# Tuning an antibody against a YciI family protein

The target is a YciI family protein from Steroidobacter.

Target sequence: MHMHKIGRRVLFRLSFAGAAAFLMRPFAAHSAEQAPPKASLYLAMYRPGPAWIEGQPTASQPLREHGRYILQLHLQGKLRLAGGFPEDGGAAVFEAESDAIAQSIIAADPAVTTGLMECTLRRWNVQDWDAIARRVK

Starting antibody Fv, numbered sequentially along each chain: VH: QVQLVQSGAEVKKPGASVKVSCKASGYTFTKHLMHWVRQAPGQGLEWMGYIYPKVGITEYNQKFKDRVTMTRDTSTSTVYMELSSLRSEDTAVYYCARLLDLESGFDYWGQGTLVTVSS VL: DVVMTQSPLSLPVTLGQPASISCRSSQSLEDSDGDAYLHWFQQRPGQSPRRLIYKVSKRASGVPDRFSGSGSGTDFTLKISRVEAEDVGVYYCSQATQEPYTFGGGTKVEIK

Backbone model:
Amino acid sequence: MHMHKIGRRVLFRLSFAGAAAFLMRPFAAHSAEQAPPKASLYLAMYRPGPAWIEGQPTASQPLREHGRYILQLHLQGKLRLAGGFPEDGGAAVFEAESDAIAQSIIAADPAVTTGLMECTLRRWNVQDWDAIARRVK
Amino acid sequence: QVQLVQSGAEVKKPGASVKVSCKASGYTFTKHLMHWVRQAPGQGLEWMGYIYPKVGITEYNQKFKDRVTMTRDTSTSTVYMELSSLRSEDTAVYYCARLLDLESGFDYWGQGTLVTVSS
Amino acid sequence: DVVMTQSPLSLPVTLGQPASISCRSSQSLEDSDGDAYLHWFQQRPGQSPRRLIYKVSKRASGVPDRFSGSGSGTDFTLKISRVEAEDVGVYYCSQATQEPYTFGGGTKVEIK
Repeated sequence: MHMHKIGRRVLFRLSFAGAAAFLMRPFAAHSAEQAPPKASLYLAMYRPGPAWIEGQPTASQPLREHGRYILQLHLQGKLRLAGGFPEDGGAAVFEAESDAIAQSIIAADPAVTTGLMECTLRRWNVQDWDAIARRVK
Repeated sequence: QVQLVQSGAEVKKPGASVKVSCKASGYTFTKHLMHWVRQAPGQGLEWMGYIYPKVGITEYNQKFKDRVTMTRDTSTSTVYMELSSLRSEDTAVYYCARLLDLESGFDYWGQGTLVTVSS
Repeated sequence: DVVMTQSPLSLPVTLGQPASISCRSSQSLEDSDGDAYLHWFQQRPGQSPRRLIYKVSKRASGVPDRFSGSGSGTDFTLKISRVEAEDVGVYYCSQATQEPYTFGGGTKVEIK
């Protein structure tokens, strides 16, 4: 689902409302006064990998499972935006609780596990330029 | 020259499985998707799915997803399509077809394999 | 699924006369750049399909220039300017804009 400028590759939205068990767990009392760590934002930059079909645009690549994986991140509320670049590759911005969790999310991406794409991952601080602009005075 | 040579005709009973092979030659087998398309007698063409031979990635038409399995053997440049739980409606000629790319479509087709499902 | 509708179902033609085959899709086949992945295939009696026209209007290698394709959006046309005996067969349009890839029902061209 990475190709947003070339027709749709996945017509069917799958619901992954799996049997998630809700568990109530106590946490350590001496840290109860502090909020849990907030999720950070991560920029994932994708480019063709060793299994990429040479000379073919992203729309021709067998990236359906990657598209479903990104959709799953969206359905979990973790994805802020994602899209393909005109020639090849793309990017995703998503939330994770830590660098380790973010790295695990990328390592499990079918695009990465199959070698169709390679991904670099960086934590980043997205600025609110509307808020900055409103403070000018 | 590109050639796609398929296995011979098969006769099956309902409930059985069939596995059709498609041997590719004349091009780099691992650089292109291989698709399967079927044609029931007197009917049009129906896309079943594809396999990417380099890594074995598959994508199936949802209609067949629970019954179709596509595999390949890169050492023999051969793809396979297996359809299980056969019904009489699965009687068709099954084609492998190479996708050059989306812009150019299916540029080479196998000769077809007739699968007949009868009680 | 994108439904591809061809007309006519059967097309008897006189040798040397033109033929025209219509293909309509249930939704636009154009991507955001205006490209439509609409293809035409010819299937002669007893043979596999053969690529004829790709990406609406481009002739495949070895296809005579009497074959031409046109159209946009949801409406596409294959034309044969002068039908020859070897043009007998069934013609299919197909779309590859989105999965599942789908085909029209076919148009049988016969010499009358």

Every structure and binding change described here comes from computational prediction, not measurement.

## The first and third CDR loops

What happens with heavy-chain K31N + D101G and light-chain D33E? Lys31 forms a salt bridge with target Glu54, Asp101 rests against target Gln56, and Asp33 has no stable contact.

Result: Predicted binding is stronger, and all three mutations are kept. The antibody shifts, and the new residues only graze the target. Heavy-chain Leu102 gains a backbone hydrogen bond to target Ser60, while heavy-chain Lys54 loses its bond to the target's Pro50 backbone. The new fit may outweigh the lost salt bridge, though no single mutation can be credited.

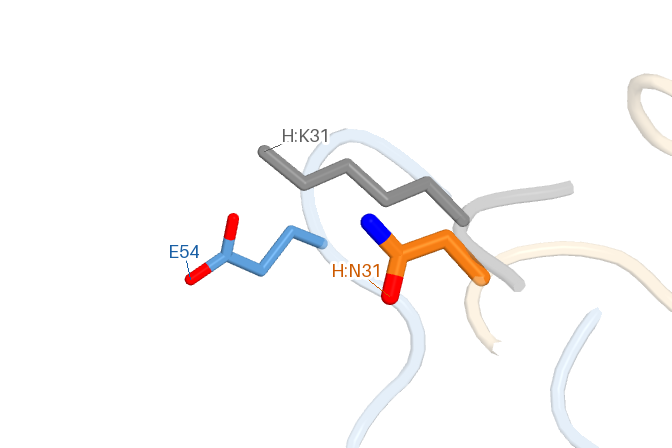
Heavy-chain K31N near target Glu54, with the old side chain gray, the new one orange and the target blue. Only one of the repeated predictions is pictured each time, with dashes for its possible hydrogen bonds; the discussion ignores those that don't recur across predictions.

How does light-chain Y37D + E99R fare? Tyr37 has no consistent contact, while Glu99 packs against target Arg64 and forms a salt bridge with it.

Result: Predicted affinity falls sharply, and no reliable pose emerges. Arg99 would face another positive charge, a plausible cause, although losing Tyr37 may also matter.

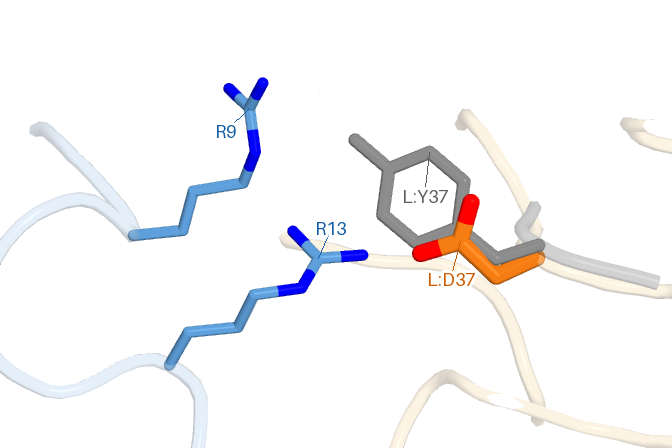
Light-chain Y37D overlaid on the earlier pose, with target Arg9 and Arg13.

What about heavy-chain L33F with light-chain E33A? Leu33 sits against target Ile53 and Pro62, and Glu33 brushes target Pro86.

Result: This mutant is a far poorer predicted binder, with no dependable placement. The rigid phenyl ring may crowd the space leucine fills, but this pair cannot separate the two effects.

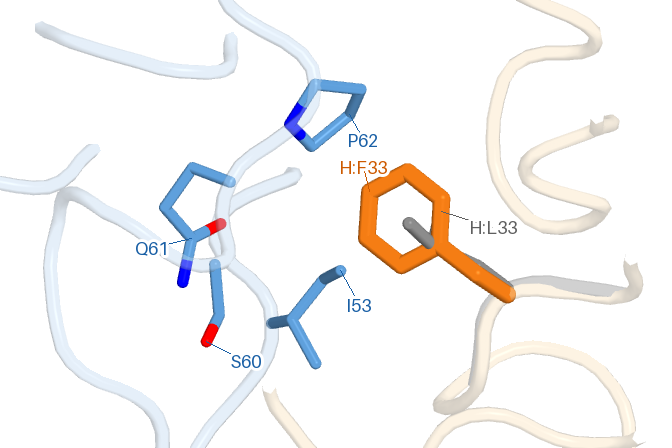
Heavy-chain L33F overlaid on the earlier pose, with target Ile53 and Pro62.

What comes of heavy-chain S104E with light-chain S32Q? Ser104 makes no lasting contact, and Ser32 skims target Gly7 and Arg8.

Result: The mutant ranks higher, and both mutations carry forward. In a shifted pose, Gln32 hydrogen-bonds to target Ser15 and Glu104 just reaches target Gln56. Longer polar side chains may span gaps that serine cannot.

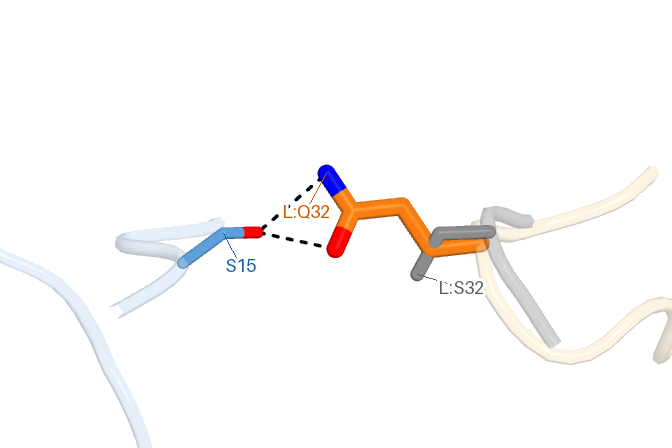
Light-chain S32Q and target Ser15, with the old binder overlaid on the new pose.

## Within CDR-H3 and CDR-L3

What does heavy-chain G101R + L102K do? Gly101 lightly touches target Gln56, and Leu102 lies against target Ala59 and Ser60.

Result: Predicted binding is much weaker, and the pose is uncertain. Two long, charged side chains probably fit poorly where a glycine and a hydrophobic residue approach the target.

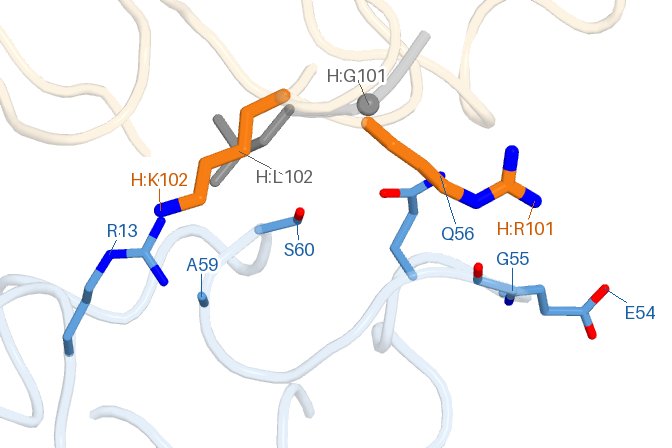
Heavy-chain G101R + L102K overlaid on the earlier pose, with target Gln56, Ala59 and Ser60.

Does light-chain A96L make a difference? In the best design so far, Ala96 has no regular contact with the target.

Result: Predicted affinity rises, and Leu96 stays. It makes no stable contact either, but the pose moves and heavy-chain Glu104 gains a hydrogen bond to target Gln56. The benefit looks indirect, perhaps through altered packing within the antibody.

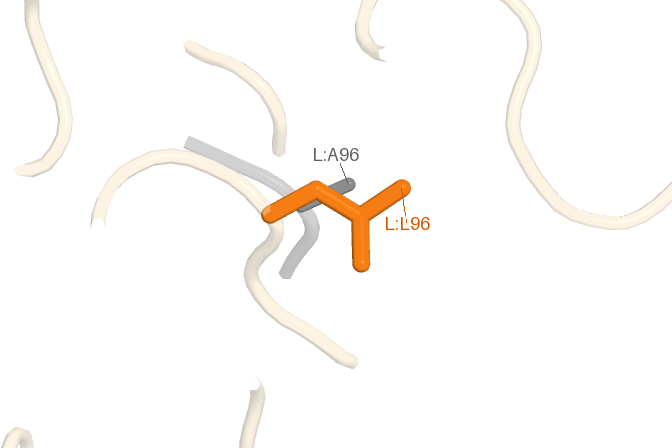
Light-chain A96L, with no target residue close enough to draw.

## Around target Ala51, Pro62 and Arg64

What follows from heavy-chain Y50R + Y52D in CDR-H2? Both tyrosines contact target Pro62. Tyr52 also covers target Ala51, Ile53 and Leu116 and hydrogen-bonds to the Ala51 backbone.

Result: The mutant ranks far lower and cannot be placed with confidence. Aromatic rings stack well on proline, and charged replacements are likely ill suited to this nonpolar patch.

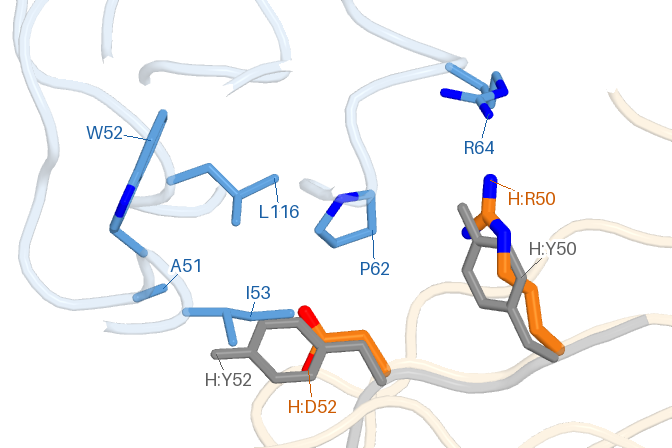
Heavy-chain Y50R + Y52D overlaid on the earlier pose, with target Ala51, Ile53, Pro62 and Leu116.

How about heavy-chain K54I + G101Y with light-chain E99Y? Lys54 leans on target Ala51, Gly101 grazes target Gln56 and Ser60, and Glu99 pairs with target Arg64.

Result: Predicted affinity drops steeply, with no trustworthy pose. Tyr99 cannot form the salt bridge and Tyr101 may be too bulky, but any of the three could contribute.

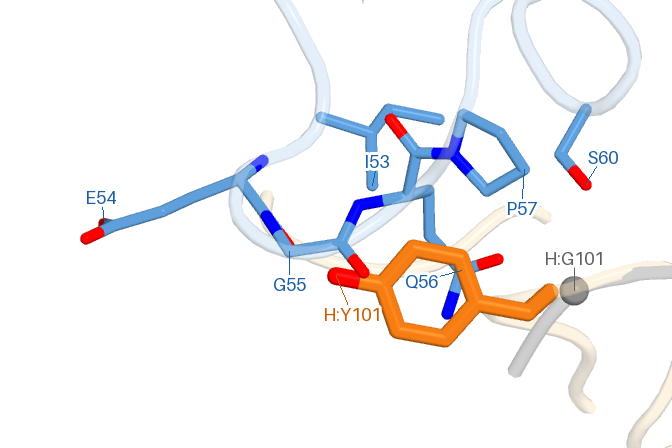
Heavy-chain G101Y overlaid on the earlier pose, with target Gln56 and Ser60.

Where does heavy-chain N31S + I57T lead? Asn31 brushes target Ile53, while Ile57 nestles against target Pro62, Thr114 and Leu116.

Result: This is a poorer predicted binder. Ser31 still brushes Ile53, but Thr57 keeps only Pro62, and light-chain Glu33 loses the packing it has acquired against target Pro86. Heavy-chain Lys54 regains its bond to Pro50, and heavy-chain Val55 meets Thr114. These gains apparently cannot offset the thinner hydrophobic cover at position 57.

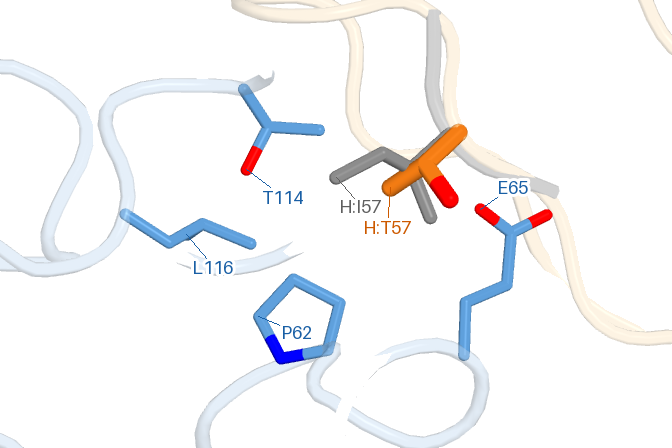
Heavy-chain I57T with target Pro62, Thr114 and Leu116.

What is the effect of light-chain E99R + Y101I? Glu99 holds its salt bridge to target Arg64, which Tyr101 touches lightly.

Result: Predicted binding is far weaker. Neither new residue keeps a stable contact, and the antibody shifts. Heavy-chain Leu33 leaves target Pro62, and heavy-chain Glu59 loses its salt bridge to target Arg68, along with its like-charge encounter with target Glu65. All three mutants lacking Glu99 rank far lower, suggesting that its charge matters, though none changes it alone.

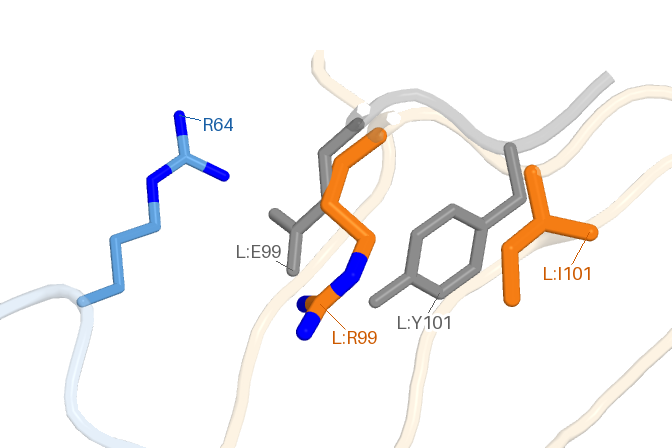
Light-chain E99R + Y101I with target Arg64.

What does heavy-chain Y50M do by itself? The Tyr50 ring rests on target Pro62.

Result: The mutant ranks lower. Met50 still reaches Pro62, but the pose changes. Heavy-chain Glu59 moves away from target Glu65 and trades its Arg68 salt bridge for a hydrogen bond to the Arg64 backbone, while heavy-chain Glu104 loses its bond to target Gln56. The flat ring may set an orientation that flexible methionine does not.

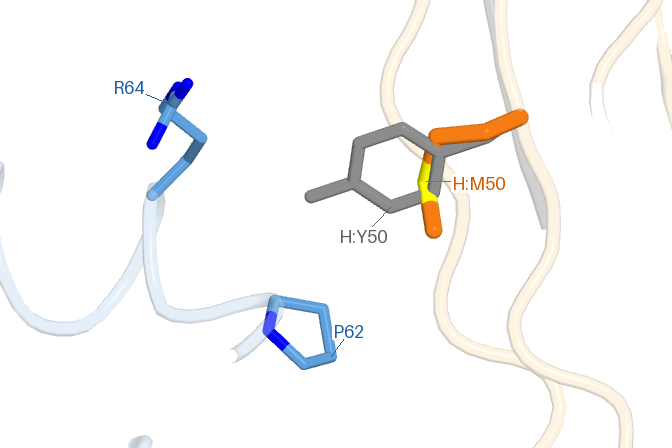
Heavy-chain Y50M with target Pro62 and Arg64.

## The heavy chain's nonpolar contacts

How does heavy-chain L33T + Y52I turn out? Both original residues contact target Ile53 and Pro62, and Tyr52 also reaches target Leu116 and hydrogen-bonds to the Ala51 backbone.

Result: Predicted affinity falls a long way, and no pose is convincing. Both replacements are smaller and probably leave the patch underfilled, and isoleucine has no hydroxyl for hydrogen bonding.

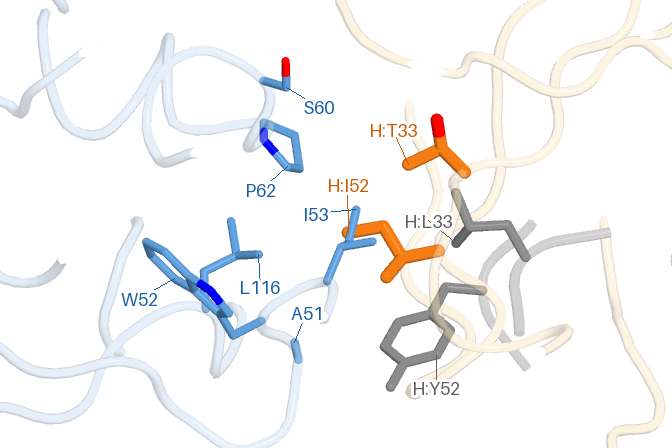
Heavy-chain L33T + Y52I with target Ala51, Ile53, Pro62 and Leu116.

And heavy-chain L33I + L102V? Leu33 meets target Ile53 and Pro62. Leu102 meets target Ala59 and Ser60, with a backbone hydrogen bond to the latter.

Result: Predicted binding is about the same, so the leucines remain. Ile33 and Val102 preserve all these contacts, suggesting that both sites accept a similar aliphatic side chain.

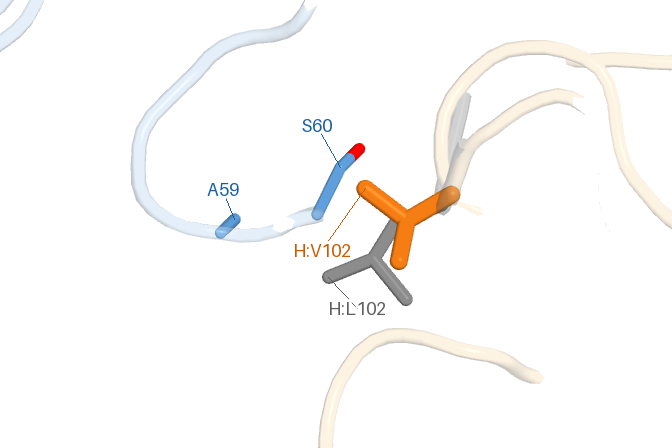
Heavy-chain L102V with target Ala59 and Ser60.

What happens with heavy-chain I57V + L100F and light-chain E33A? Ile57 contacts target Pro62, Thr114 and Leu116, the Leu100 backbone hydrogen-bonds to target Gln56, and Glu33 rests on target Pro86.

Result: Predicted binding is weaker. The pose shifts, Val57 retains only Thr114, and Ala33 loses Pro86. Phe100 merely grazes Gln56, and heavy-chain Glu104 also loses its bond there. As with threonine, a shorter residue at position 57 covers less, which may explain part of the decline.

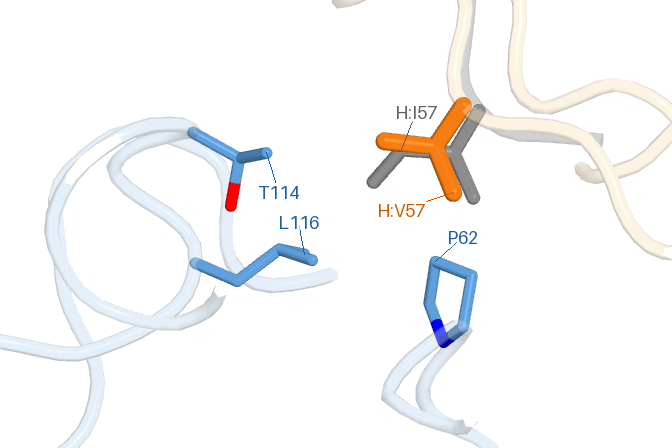
Heavy-chain I57V with target Pro62, Thr114 and Leu116.

What about heavy-chain Y50G + G101K with light-chain Y101G? Tyr50 sits on target Pro62, Gly101 skims target Gln56 and Ser60, and Tyr101 brushes target Arg64.

Result: The mutant is a much poorer predicted binder, without a reliable pose. Removing two rings probably leaves gaps, while lysine may crowd the site that glycine occupies.

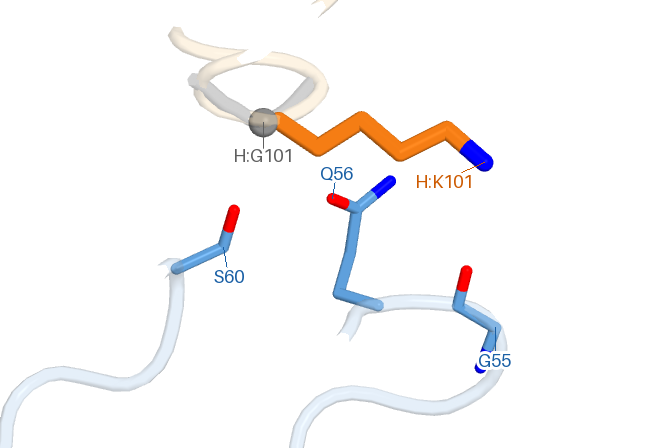
Heavy-chain G101K overlaid on the earlier pose, with target Gly55, Gln56 and Ser60.

What does heavy-chain L33F do alone? Leu33 still lies against target Ile53 and Pro62.

Result: It ranks far lower, and the antibody cannot be placed reliably. This mutation is therefore enough to disrupt the predicted complex. Since isoleucine appears tolerated, the problem is probably size or shape.

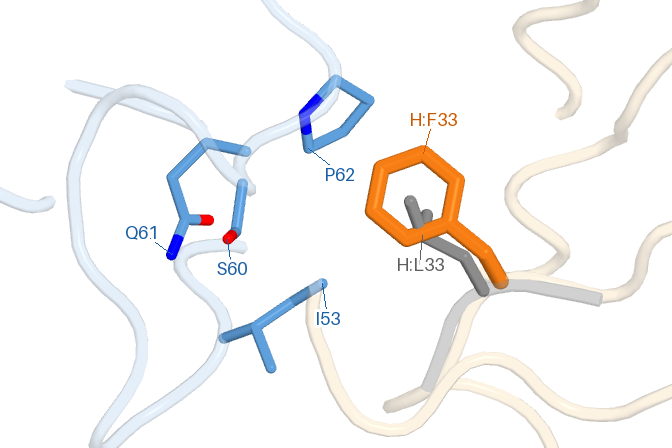
Heavy-chain L33F with target Ile53, Ser60, Gln61 and Pro62.

## The interface as a whole

The best design overall carries heavy-chain K31N + D101G + S104E and light-chain S32Q + D33E + A96L. It ranks far higher than the start, with a moderately confident predicted interface.

Final sequence: VH: QVQLVQSGAEVKKPGASVKVSCKASGYTFTNHLMHWVRQAPGQGLEWMGYIYPKVGITEYNQKFKDRVTMTRDTSTSTVYMELSSLRSEDTAVYYCARLLGLEEGFDYWGQGTLVTVSS VL: DVVMTQSPLSLPVTLGQPASISCRSSQSLEDQEGDAYLHWFQQRPGQSPRRLIYKVSKRASGVPDRFSGSGSGTDFTLKISRVEAEDVGVYYCSQLTQEPYTFGGGTKVEIK

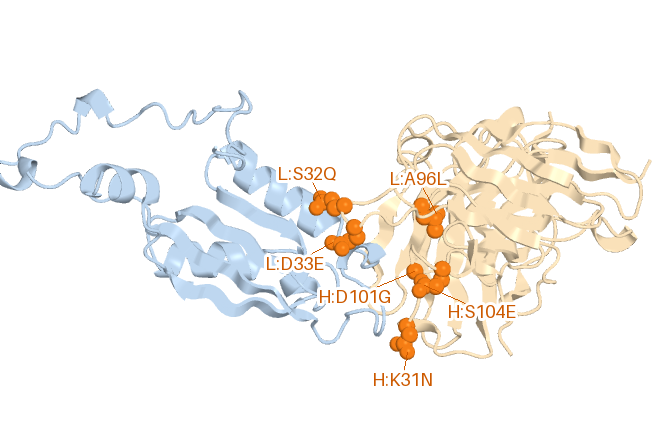
The final complex, with the target pale blue, the binder pale orange and the changed side chains as orange spheres.

The predictions favor close hydrophobic cover over target Ala51, Ile53, Pro62 and Leu116. On the heavy chain, that means tyrosines at 50 and 52, isoleucine at 57, and leucine or isoleucine at 33. Against target Ala59 and Ser60, heavy-chain position 102 suits leucine or valine, with glycine beside it at 101.

Polar contacts complete the modelled site. Light-chain Glu99 and heavy-chain Glu59 pair with target Arg64 and Arg68, while heavy-chain Glu104 and the Leu100 backbone hydrogen-bond to target Gln56. Light-chain Leu96 seems to help indirectly.

The clearest changes to avoid are phenylalanine at heavy-chain 33 and methionine at heavy-chain 50, each tested alone. Combined mutants also argue against charges on the nonpolar patch, shorter residues at heavy-chain 57, bulk at heavy-chain 101, and giving up the negative charge that faces target Arg64.